Substitutions in a minibinder against a DinB-like domain

The target was a DinB-like domain-containing protein from Planctomycetota.

Target sequence: MRPAVTEYAPFYGTYIDLVSEADILPAMSEQLSEVLSFFRRVPEAQGDVCHPPYTWTVKDVIGHLTDGERVFGYRALRFARGDTTPLAGFDEGPYVKAAESARLTLADVVSEYEAARRSNLWLFRNLPEAAWARAGIASDNLVTVRALAYIVVGHTRHHTAILRKRLTAG

Starting binder, a 68-residue minibinder: MTPEEYKEKHPNTVAYFEKKAKKSPKIAELLEEYIEQKAKAKGYKGRSPAQIEAYRLYQLLFEEIKKL

Predicted complex (target, then binder):
Amino acid sequence: MRPAVTEYAPFYGTYIDLVSEADILPAMSEQLSEVLSFFRRVPEAQGDVCHPPYTWTVKDVIGHLTDGERVFGYRALRFARGDTTPLAGFDEGPYVKAAESARLTLADVVSEYEAARRSNLWLFRNLPEAAWARAGIASDNLVTVRALAYIVVGHTRHHTAILRKRLTAG
Amino acid sequence: MTPEEYKEKHPNTVAYFEKKAKKSPKIAELLEEYIEQKAKAKGYKGRSPAQIEAYRLYQLLFEEIKKL
């Protein structure tokens, strides 16, 4: 069941509106296969390329997706366990900069993304039914566990759509 | 900031609790107090009296929601 608009801050509409699927677990699993097929066809040399006007390399974007998996997954874990302690937000720009992804191969960056998504798939698969509606405050806004699952899928969908255009335009 | 300004900056949070408040006068009362304290609290770092009270009200809100 898709989250109602009250289950997430309006800015997450950018991601959740990209996810029409009613069954989020199959969507999350099928997306992993799809994006890994895409990422693994990208030549290693493209990993450090910035495509103006974008300031993130291909590696930076995929690393950012992995950061999102970990942050959104952690929020989902805490709130699913009934722990409503408010959670901090994060600044994606400083995170991407601090990761220094140029040191890494594209293959390793992709492998890290795969591991993070597989971990999140198990987290969501193993949730009791009641947990999906649980909520907490993250980055000063309420979000449900269900909304976080949709954000995970939509976040990757958003960024990979941009990456596909960048890599085919150039 | 004012309670009205707080609601404008956090529309989904307020809407979520308002929907629950329609089912319970106690939730409605707690929500009004919560918004007032959040509006006074400013920032995420403080342990001001308003932030302490907002957190107490926040926990009470979720306890009441569980009863629905």
């Amino acid at each position: 069941m898709r989250p109602a608009v009250t289950e997430y801050a309006p800015f997450y509409g950018t991601y959740i509106d990209l996810v029409s699927e009613a069954d989020i677990l199959p969507a999350m699993s099928e997306q992993l296969s799809e994006v890994l097929s895409f990422f693994r066809r990208v030549p290693e040399a493209q990993g450090d390329v910035c495509h103006p006007p974008y300031t993130w390399t291909v590696k930076d974007v995929i690393g950012h997706l992995t950061d999102g998996e970990r942050v959104f997954g952690y929020r989902a874990l805490r709130f699913a366990r009934g722990d409503t302690t408010p959670l901090a937000g994060f600044d994606e720009g400083p995170y991407v900069k601090a990761a220094e992804s140029a040191r890494l191969t594209l293959a390793d960056v992709v492998s890290e993304y795969e591991a993070a998504r597989r971990s999140n798939l198990w987290l969501f698969r193993n949730l009791p039914e009641a947990a999906w509606a649980r909520a907490g405050i993250a980055s000063d806004n309420l979000v449900t566990v269900r909304a976080l699952a949709y954000i995970v899928v939509g976040h990757t969908r958003h960024h990979t759509a941009i990456l596909r255009k960048r890599l085919t335009a150039g | 900031m004012t309670p009205e300004e707080y609601k404008e900056k956090h529309p989904n949070t307020v809407a979520y609790f308002e929907k629950k408040a329609k089912k319970s006068p106690k939730i409605a009362e707690l929500l009004e107090e919560y918004i007032e304290q959040k509006a006074k609290a400013k920032g995420y770092k403080g342990r001001s009296p308003a932030q302490i009270e907002a957190y107490r009200l926040y926990q009470l809100l979720f306890e009441e929601i569980k009863k629905l």

All structures and binding effects described here, however plausible, were computed rather than measured.

Mutant 1. Ala15Ile, in the binder's second helix, was predicted to preserve affinity for the target. Neither the starting design nor the mutant could be placed reliably on the target, so the larger side chain had no contacts to assess. The starting design remained the best so far.

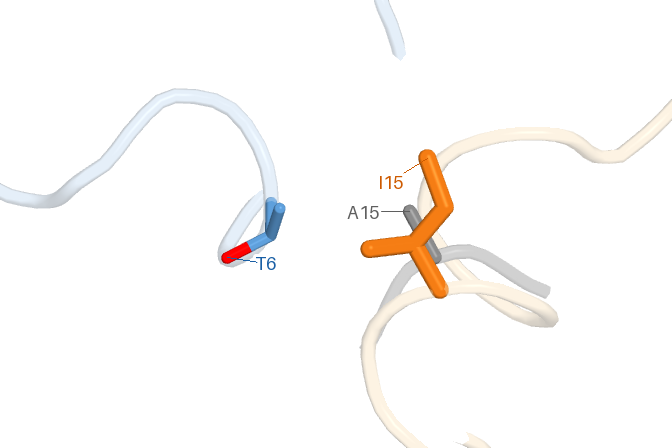
Ala15Ile near target Thr6, with the old side chain gray, the new one orange and target residues blue. In every panel, a dashed line is a polar contact in that particular model; the text counts only contacts that most of the models share.

Mutant 2. With Pro3Val introduced into the first helix, binding was predicted to improve. The binder now settled into a credible pose, although Val3 made no lasting contact with the target. Replacing the rigid proline may have acted through the binder's own fold, but the contacts did not explain the gain. Val3 was carried forward.

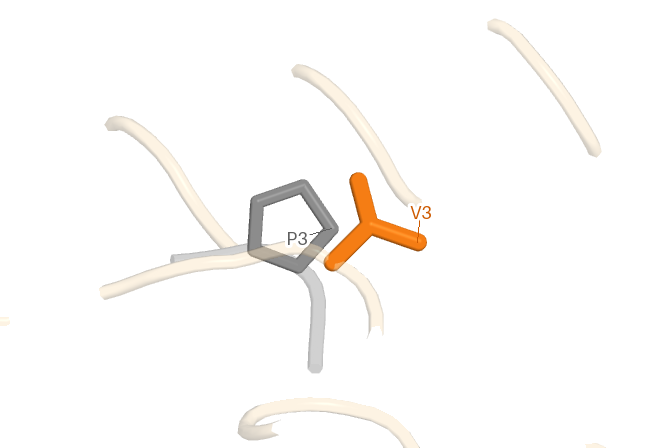
Pro3Val, with no target residue close enough to draw.

Mutant 3. The Asn12His form was predicted to perform far worse than the best design so far. Asn12, in the second helix, had hydrogen-bonded to the backbone of target Thr6, Tyr8 and Leu142 and rested against Thr6 and Tyr8. With histidine there, no dependable pose emerged. An amide can both donate and accept hydrogen bonds, and the bulkier ring probably could not reproduce its geometry.

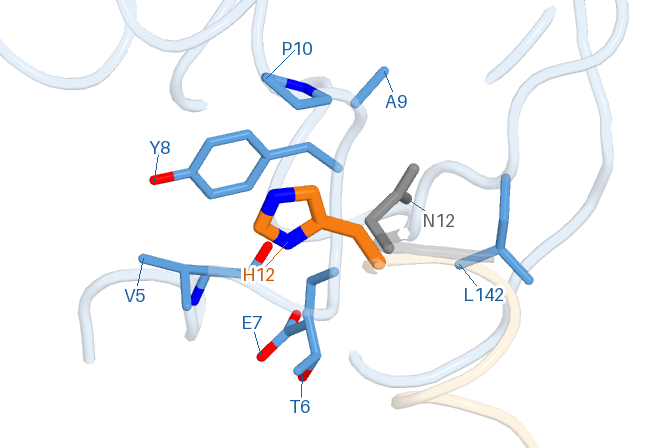
Asn12His beside target Val5 through Pro10 and Leu142.

Mutant 4. With Tyr55Arg in the fourth helix, recognition of the target was expected to deteriorate. Tyr55 had lain against Pro86 in a target loop, and the mutant's placement became uncertain. Aromatic rings stack well on proline, an arrangement that a flexible, charged arginine presumably could not replace.

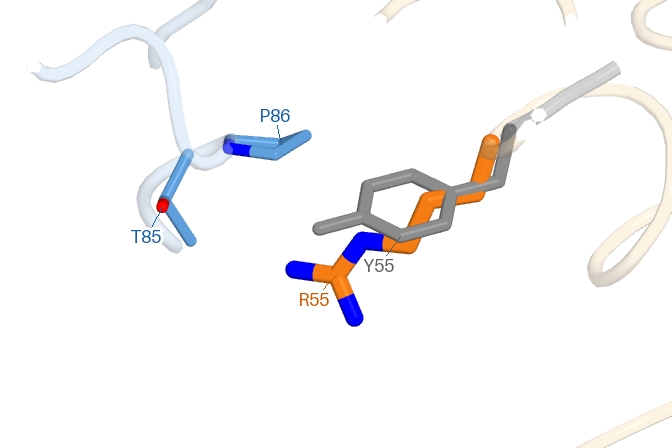
Tyr55Arg beside target Thr85 and Pro86.

Mutant 5. Tyr16Glu, in the second helix, was predicted to compromise binding severely. Tyr16 had covered Ala135 and Leu142, both in target strands, whereas the glutamate mutant had no reliable pose. These nonpolar side chains likely needed a broad covering surface and offered nothing to a carboxylate.

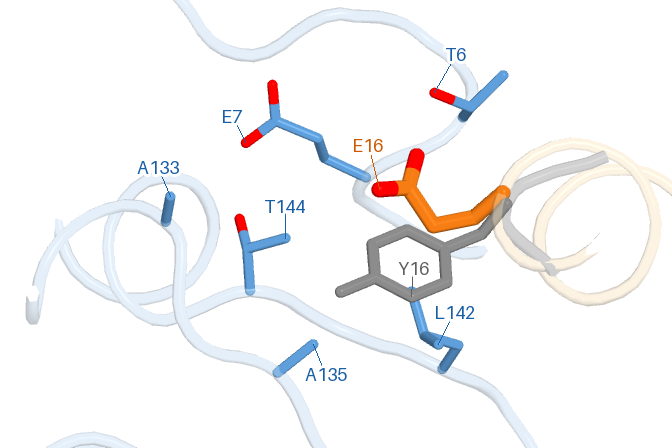
Tyr16Glu, laid onto the earlier design's pose, near target Ala135, Leu142 and Thr144.

Mutant 6. Arg47Lys, compared with the best design so far, was predicted to leave affinity about the same. This binder loop position stayed positively charged and had no persistent target contact with either residue. Binder Ala15 lost its contact with target Thr6, at no evident cost. The substitution was not kept.

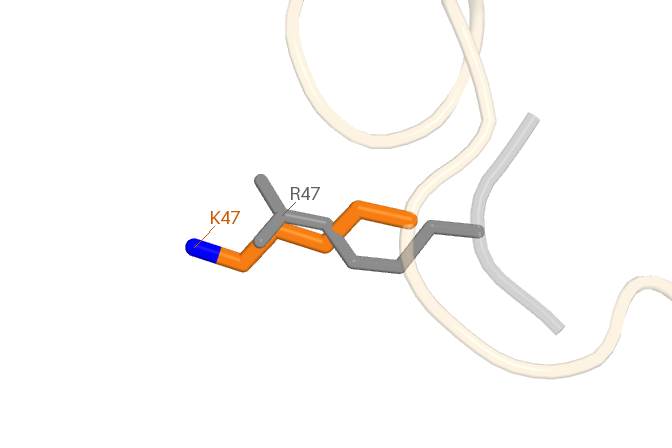
Arg47Lys, with no target residue within drawing range.

Mutant 7. When Pro11Val was introduced into the second helix, modelled binding stayed about the same. Pro11 had sat against target Pro10, which valine only grazed. That contact seemed to contribute little, and Pro11 was retained.

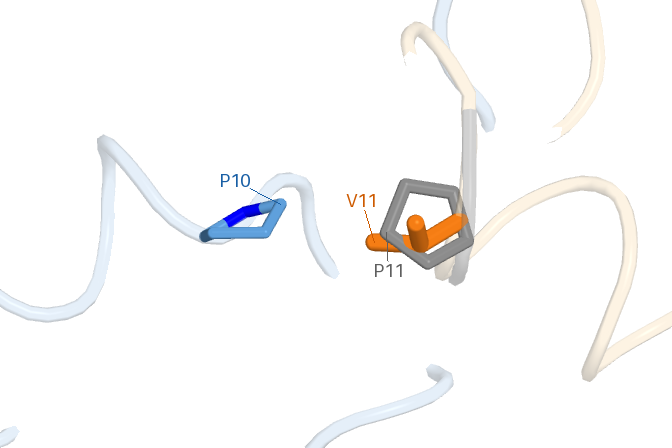
Pro11Val beside target Pro10.

Mutant 8. The Lys19Leu form was predicted to perform far better than the best design so far. Lys19, further along the second helix, had made no stable contact, while Leu19 packed against Thr6 in a target helix. Leucine suits a helix and can bury the threonine's methyl group without bringing a charge along, which plausibly extended the interface. Leu19 was carried forward with Val3.

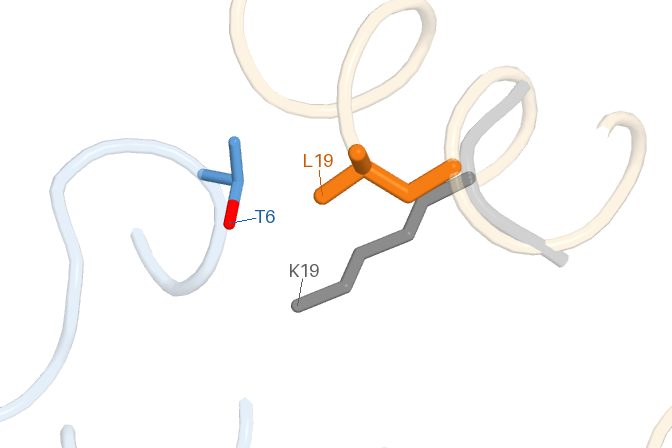
Lys19Leu beside target Thr6.

Mutant 9. With Asn12Ser, predicted recognition of the target deteriorated sharply. Serine kept the hydrogen bond to the Leu142 backbone and still touched Tyr8, but lost the bonds to the Thr6 and Tyr8 backbone and the packing on Thr6 and Ala9. Binder Thr13 also stopped packing against Leu142. Serine was apparently too short to bridge these separate stretches of the target.

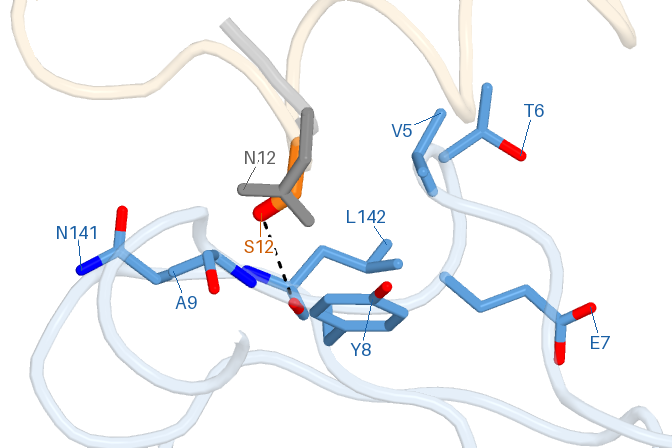
Asn12Ser among target Thr6, Tyr8, Ala9, Asn141 and Leu142.

Mutant 10. Lys42His, in a binder loop, left modelled binding essentially untouched. Lys42 had formed a salt bridge with Asp140 in a target loop, and histidine made no regular contact in its place. The bridge thus appeared dispensable, as ion pairs exposed to water often are. The best design so far kept Lys42.

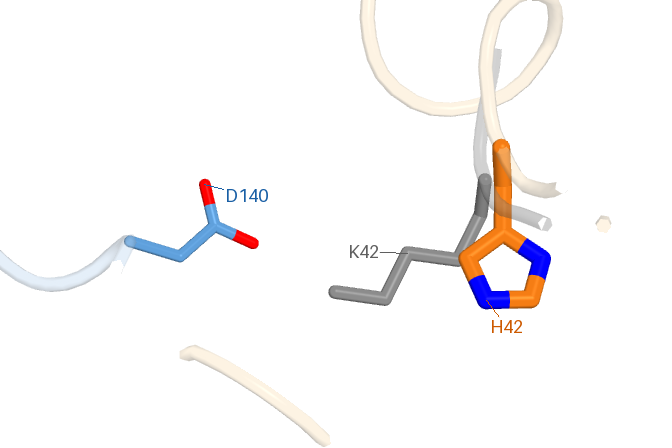
Lys42His near target Asp140.

Mutant 11. Phe62Met, in the fourth helix, was predicted to enhance affinity over the best design so far. Phe62 had touched target Thr84 and Ala135, while Met62 touched only Thr84. Binder Tyr16 also lost contact with Ala135, and binder Tyr58 lost its hydrogen bond to the backbone of target Ile137. Flexible methionine may have fitted more comfortably, but these losses could not account for an improvement. Met62 was carried forward with Val3 and Leu19.

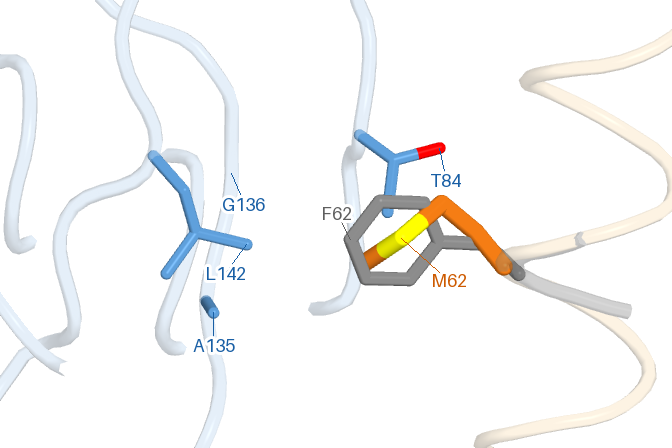
Phe62Met near target Thr84, Ala135, Gly136 and Leu142.

Mutant 12. When Tyr16Asn was introduced, binding was predicted to weaken greatly. Tyr16 had still been packing on target Leu142, and the mutant could not be positioned with confidence. Because neutral asparagine fared as poorly as glutamate, loss of the large aromatic surface was a likelier shared cause than charge.

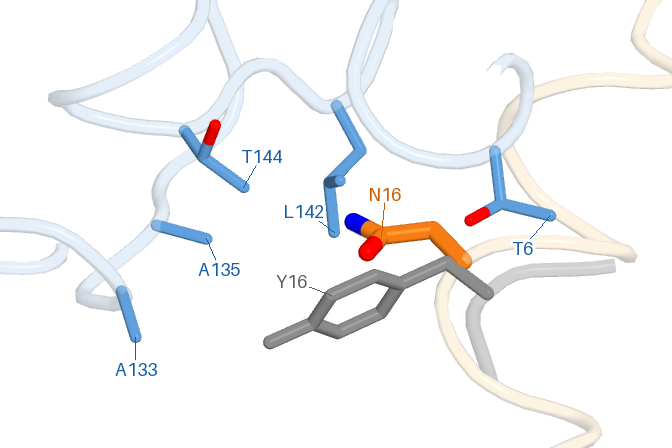
Tyr16Asn, laid onto the earlier design's pose, near target Ala135, Leu142 and Thr144.

Mutant 13. The Asn12His form, now built on the design carrying Leu19 and Met62, was predicted to perform far worse than the best design so far. This time a pose was obtained. Histidine kept the Leu142 backbone bond and added packing on target Pro10 and Asn141, but gave up the Thr6 and Tyr8 backbone bonds. Binder His10 lost its hydrogen bond to Asn141, and binder Pro11 left target Pro10. Wider packing evidently did not make up for the disturbed hydrogen bonding.

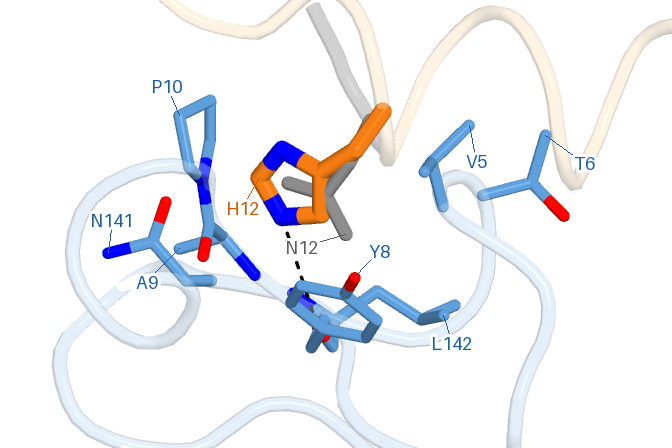
Asn12His among target Thr6, Tyr8, Ala9, Pro10, Asn141 and Leu142.

Mutant 14. With Asn12Gln, recognition of the target was expected to deteriorate greatly. Glutamine retained asparagine's backbone bonds and packing and also reached target Pro10. Binder His10, however, lost its packing on Asp140 and its hydrogen bonds to the Asp140 backbone and to Asn141. The extra methylene may have satisfied the amide only by displacing its neighbours. Together with serine and histidine, this suggested that the site required both asparagine's chemistry and its length.

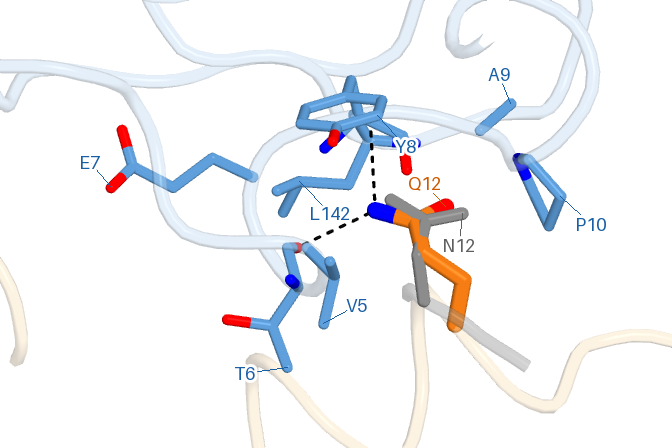
Asn12Gln beside target Val5 through Pro10 and Leu142.

Mutant 15. Ala15His was predicted to compromise binding. Histidine packed on target Thr6 as alanine had, but binder Leu19, a helical turn away, lost its contact with that residue. The ring may have crowded out the leucine. Isoleucine had been neutral here, though only in a design without a reliable pose, so a general size limit remained unproven.

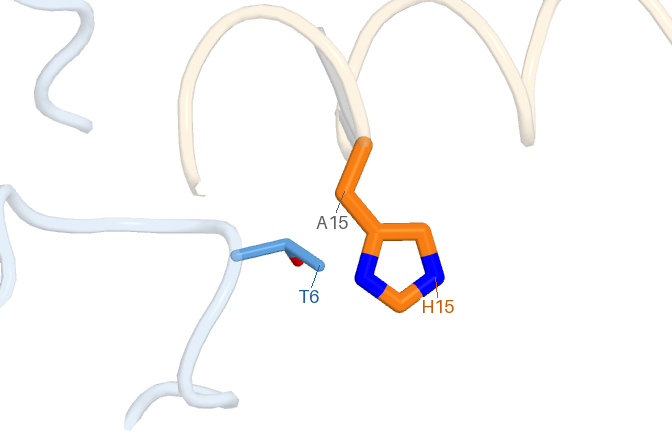
Ala15His beside target Thr6.

Mutant 16. Pro11Trp, compared with the best design so far, was predicted to reduce affinity. Tryptophan kept the contact with target Pro10 and reached Val5. Binder Asn12 traded its packing on Ala9 for Pro10, and binder Tyr16 regained Ala135. The added contacts did not explain the decline, though since valine had been tolerated, the large indole may have shifted the helix unfavorably.

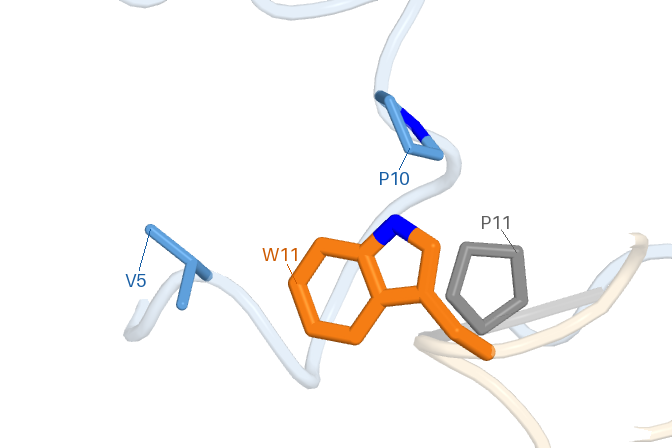
Pro11Trp beside target Val5 and Pro10.

Mutant 17. When Thr13Ser was introduced into the second helix, modelled binding weakened. Serine preserved the hydrogen bond to the backbone of target Leu142 but no longer packed against that residue, while binder Tyr16 picked up Ala135. Threonine differs from serine only by a methyl group, so that small nonpolar contact probably mattered alongside the hydroxyl.

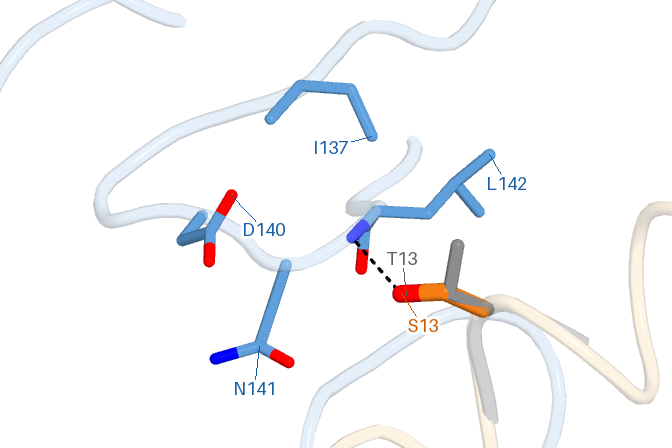
Thr13Ser near target Ile137, Asp140, Asn141 and Leu142.

Mutant 18. The Phe17Trp form was predicted to perform far worse than the best design so far. Phe17, in the second helix, had packed on target Leu142, whereas tryptophan lay against Ile137. Binder Asn12 moved its backbone hydrogen bond from Thr6 to Val5 and exchanged packing on Thr6 and Tyr8 for Val5 and Pro10. The larger ring seemed to push the helix out of position.

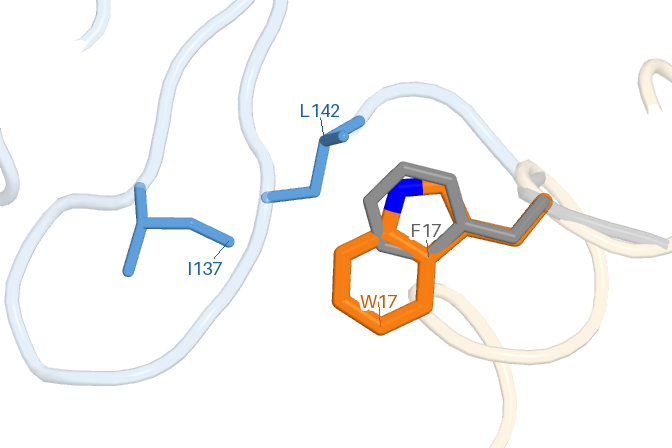
Phe17Trp near target Ile137 and Leu142.

The best design overall was mutant 11, combining Pro3Val, Lys19Leu and Phe62Met. It was predicted to bind far better than the starting design, with a confidently modelled interface.

Final sequence: MTVEEYKEKHPNTVAYFELKAKKSPKIAELLEEYIEQKAKAKGYKGRSPAQIEAYRLYQLLMEEIKKL

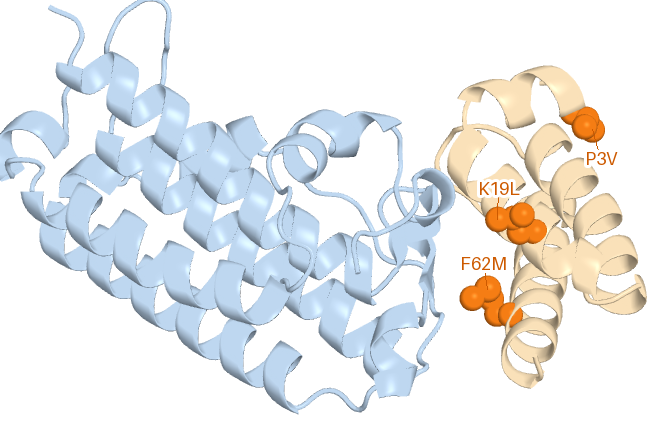
The final complex, with the target pale blue, the binder pale orange and side chains that differ from the start as orange spheres.

The predictions favored a binder whose second helix joined the target's Thr6 to Ala9 stretch with Leu142. Binder position 12 called for asparagine, bonding to the backbone of Thr6, Tyr8 and Leu142. Around target Leu142, the preferred residues were Thr13, with both hydroxyl and methyl, and the aromatic Tyr16 and Phe17. Target Thr6 was best covered by a nonpolar Leu19 beside Ala15.

On the fourth helix, the predictions favored Tyr55 against target Pro86 and methionine at 62 against Thr84. Val3 also helped, without contacting the target. Binder His10 at Asp140 and Asn141, Lys38 in a salt bridge with Asp140, and Tyr58 at Thr84, Pro86 and Ile137 completed the modelled interface, but were never substituted.

The changes to avoid, by these predictions, were serine, glutamine or histidine at 12, serine at 13, smaller polar residues at 16, arginine at 55, histidine at 15 and tryptophan at 11 or 17. The loop substitutions at 42 and 47 made little difference, and extra contacts brought no predicted benefit when the arrangement around Asn12 was disturbed.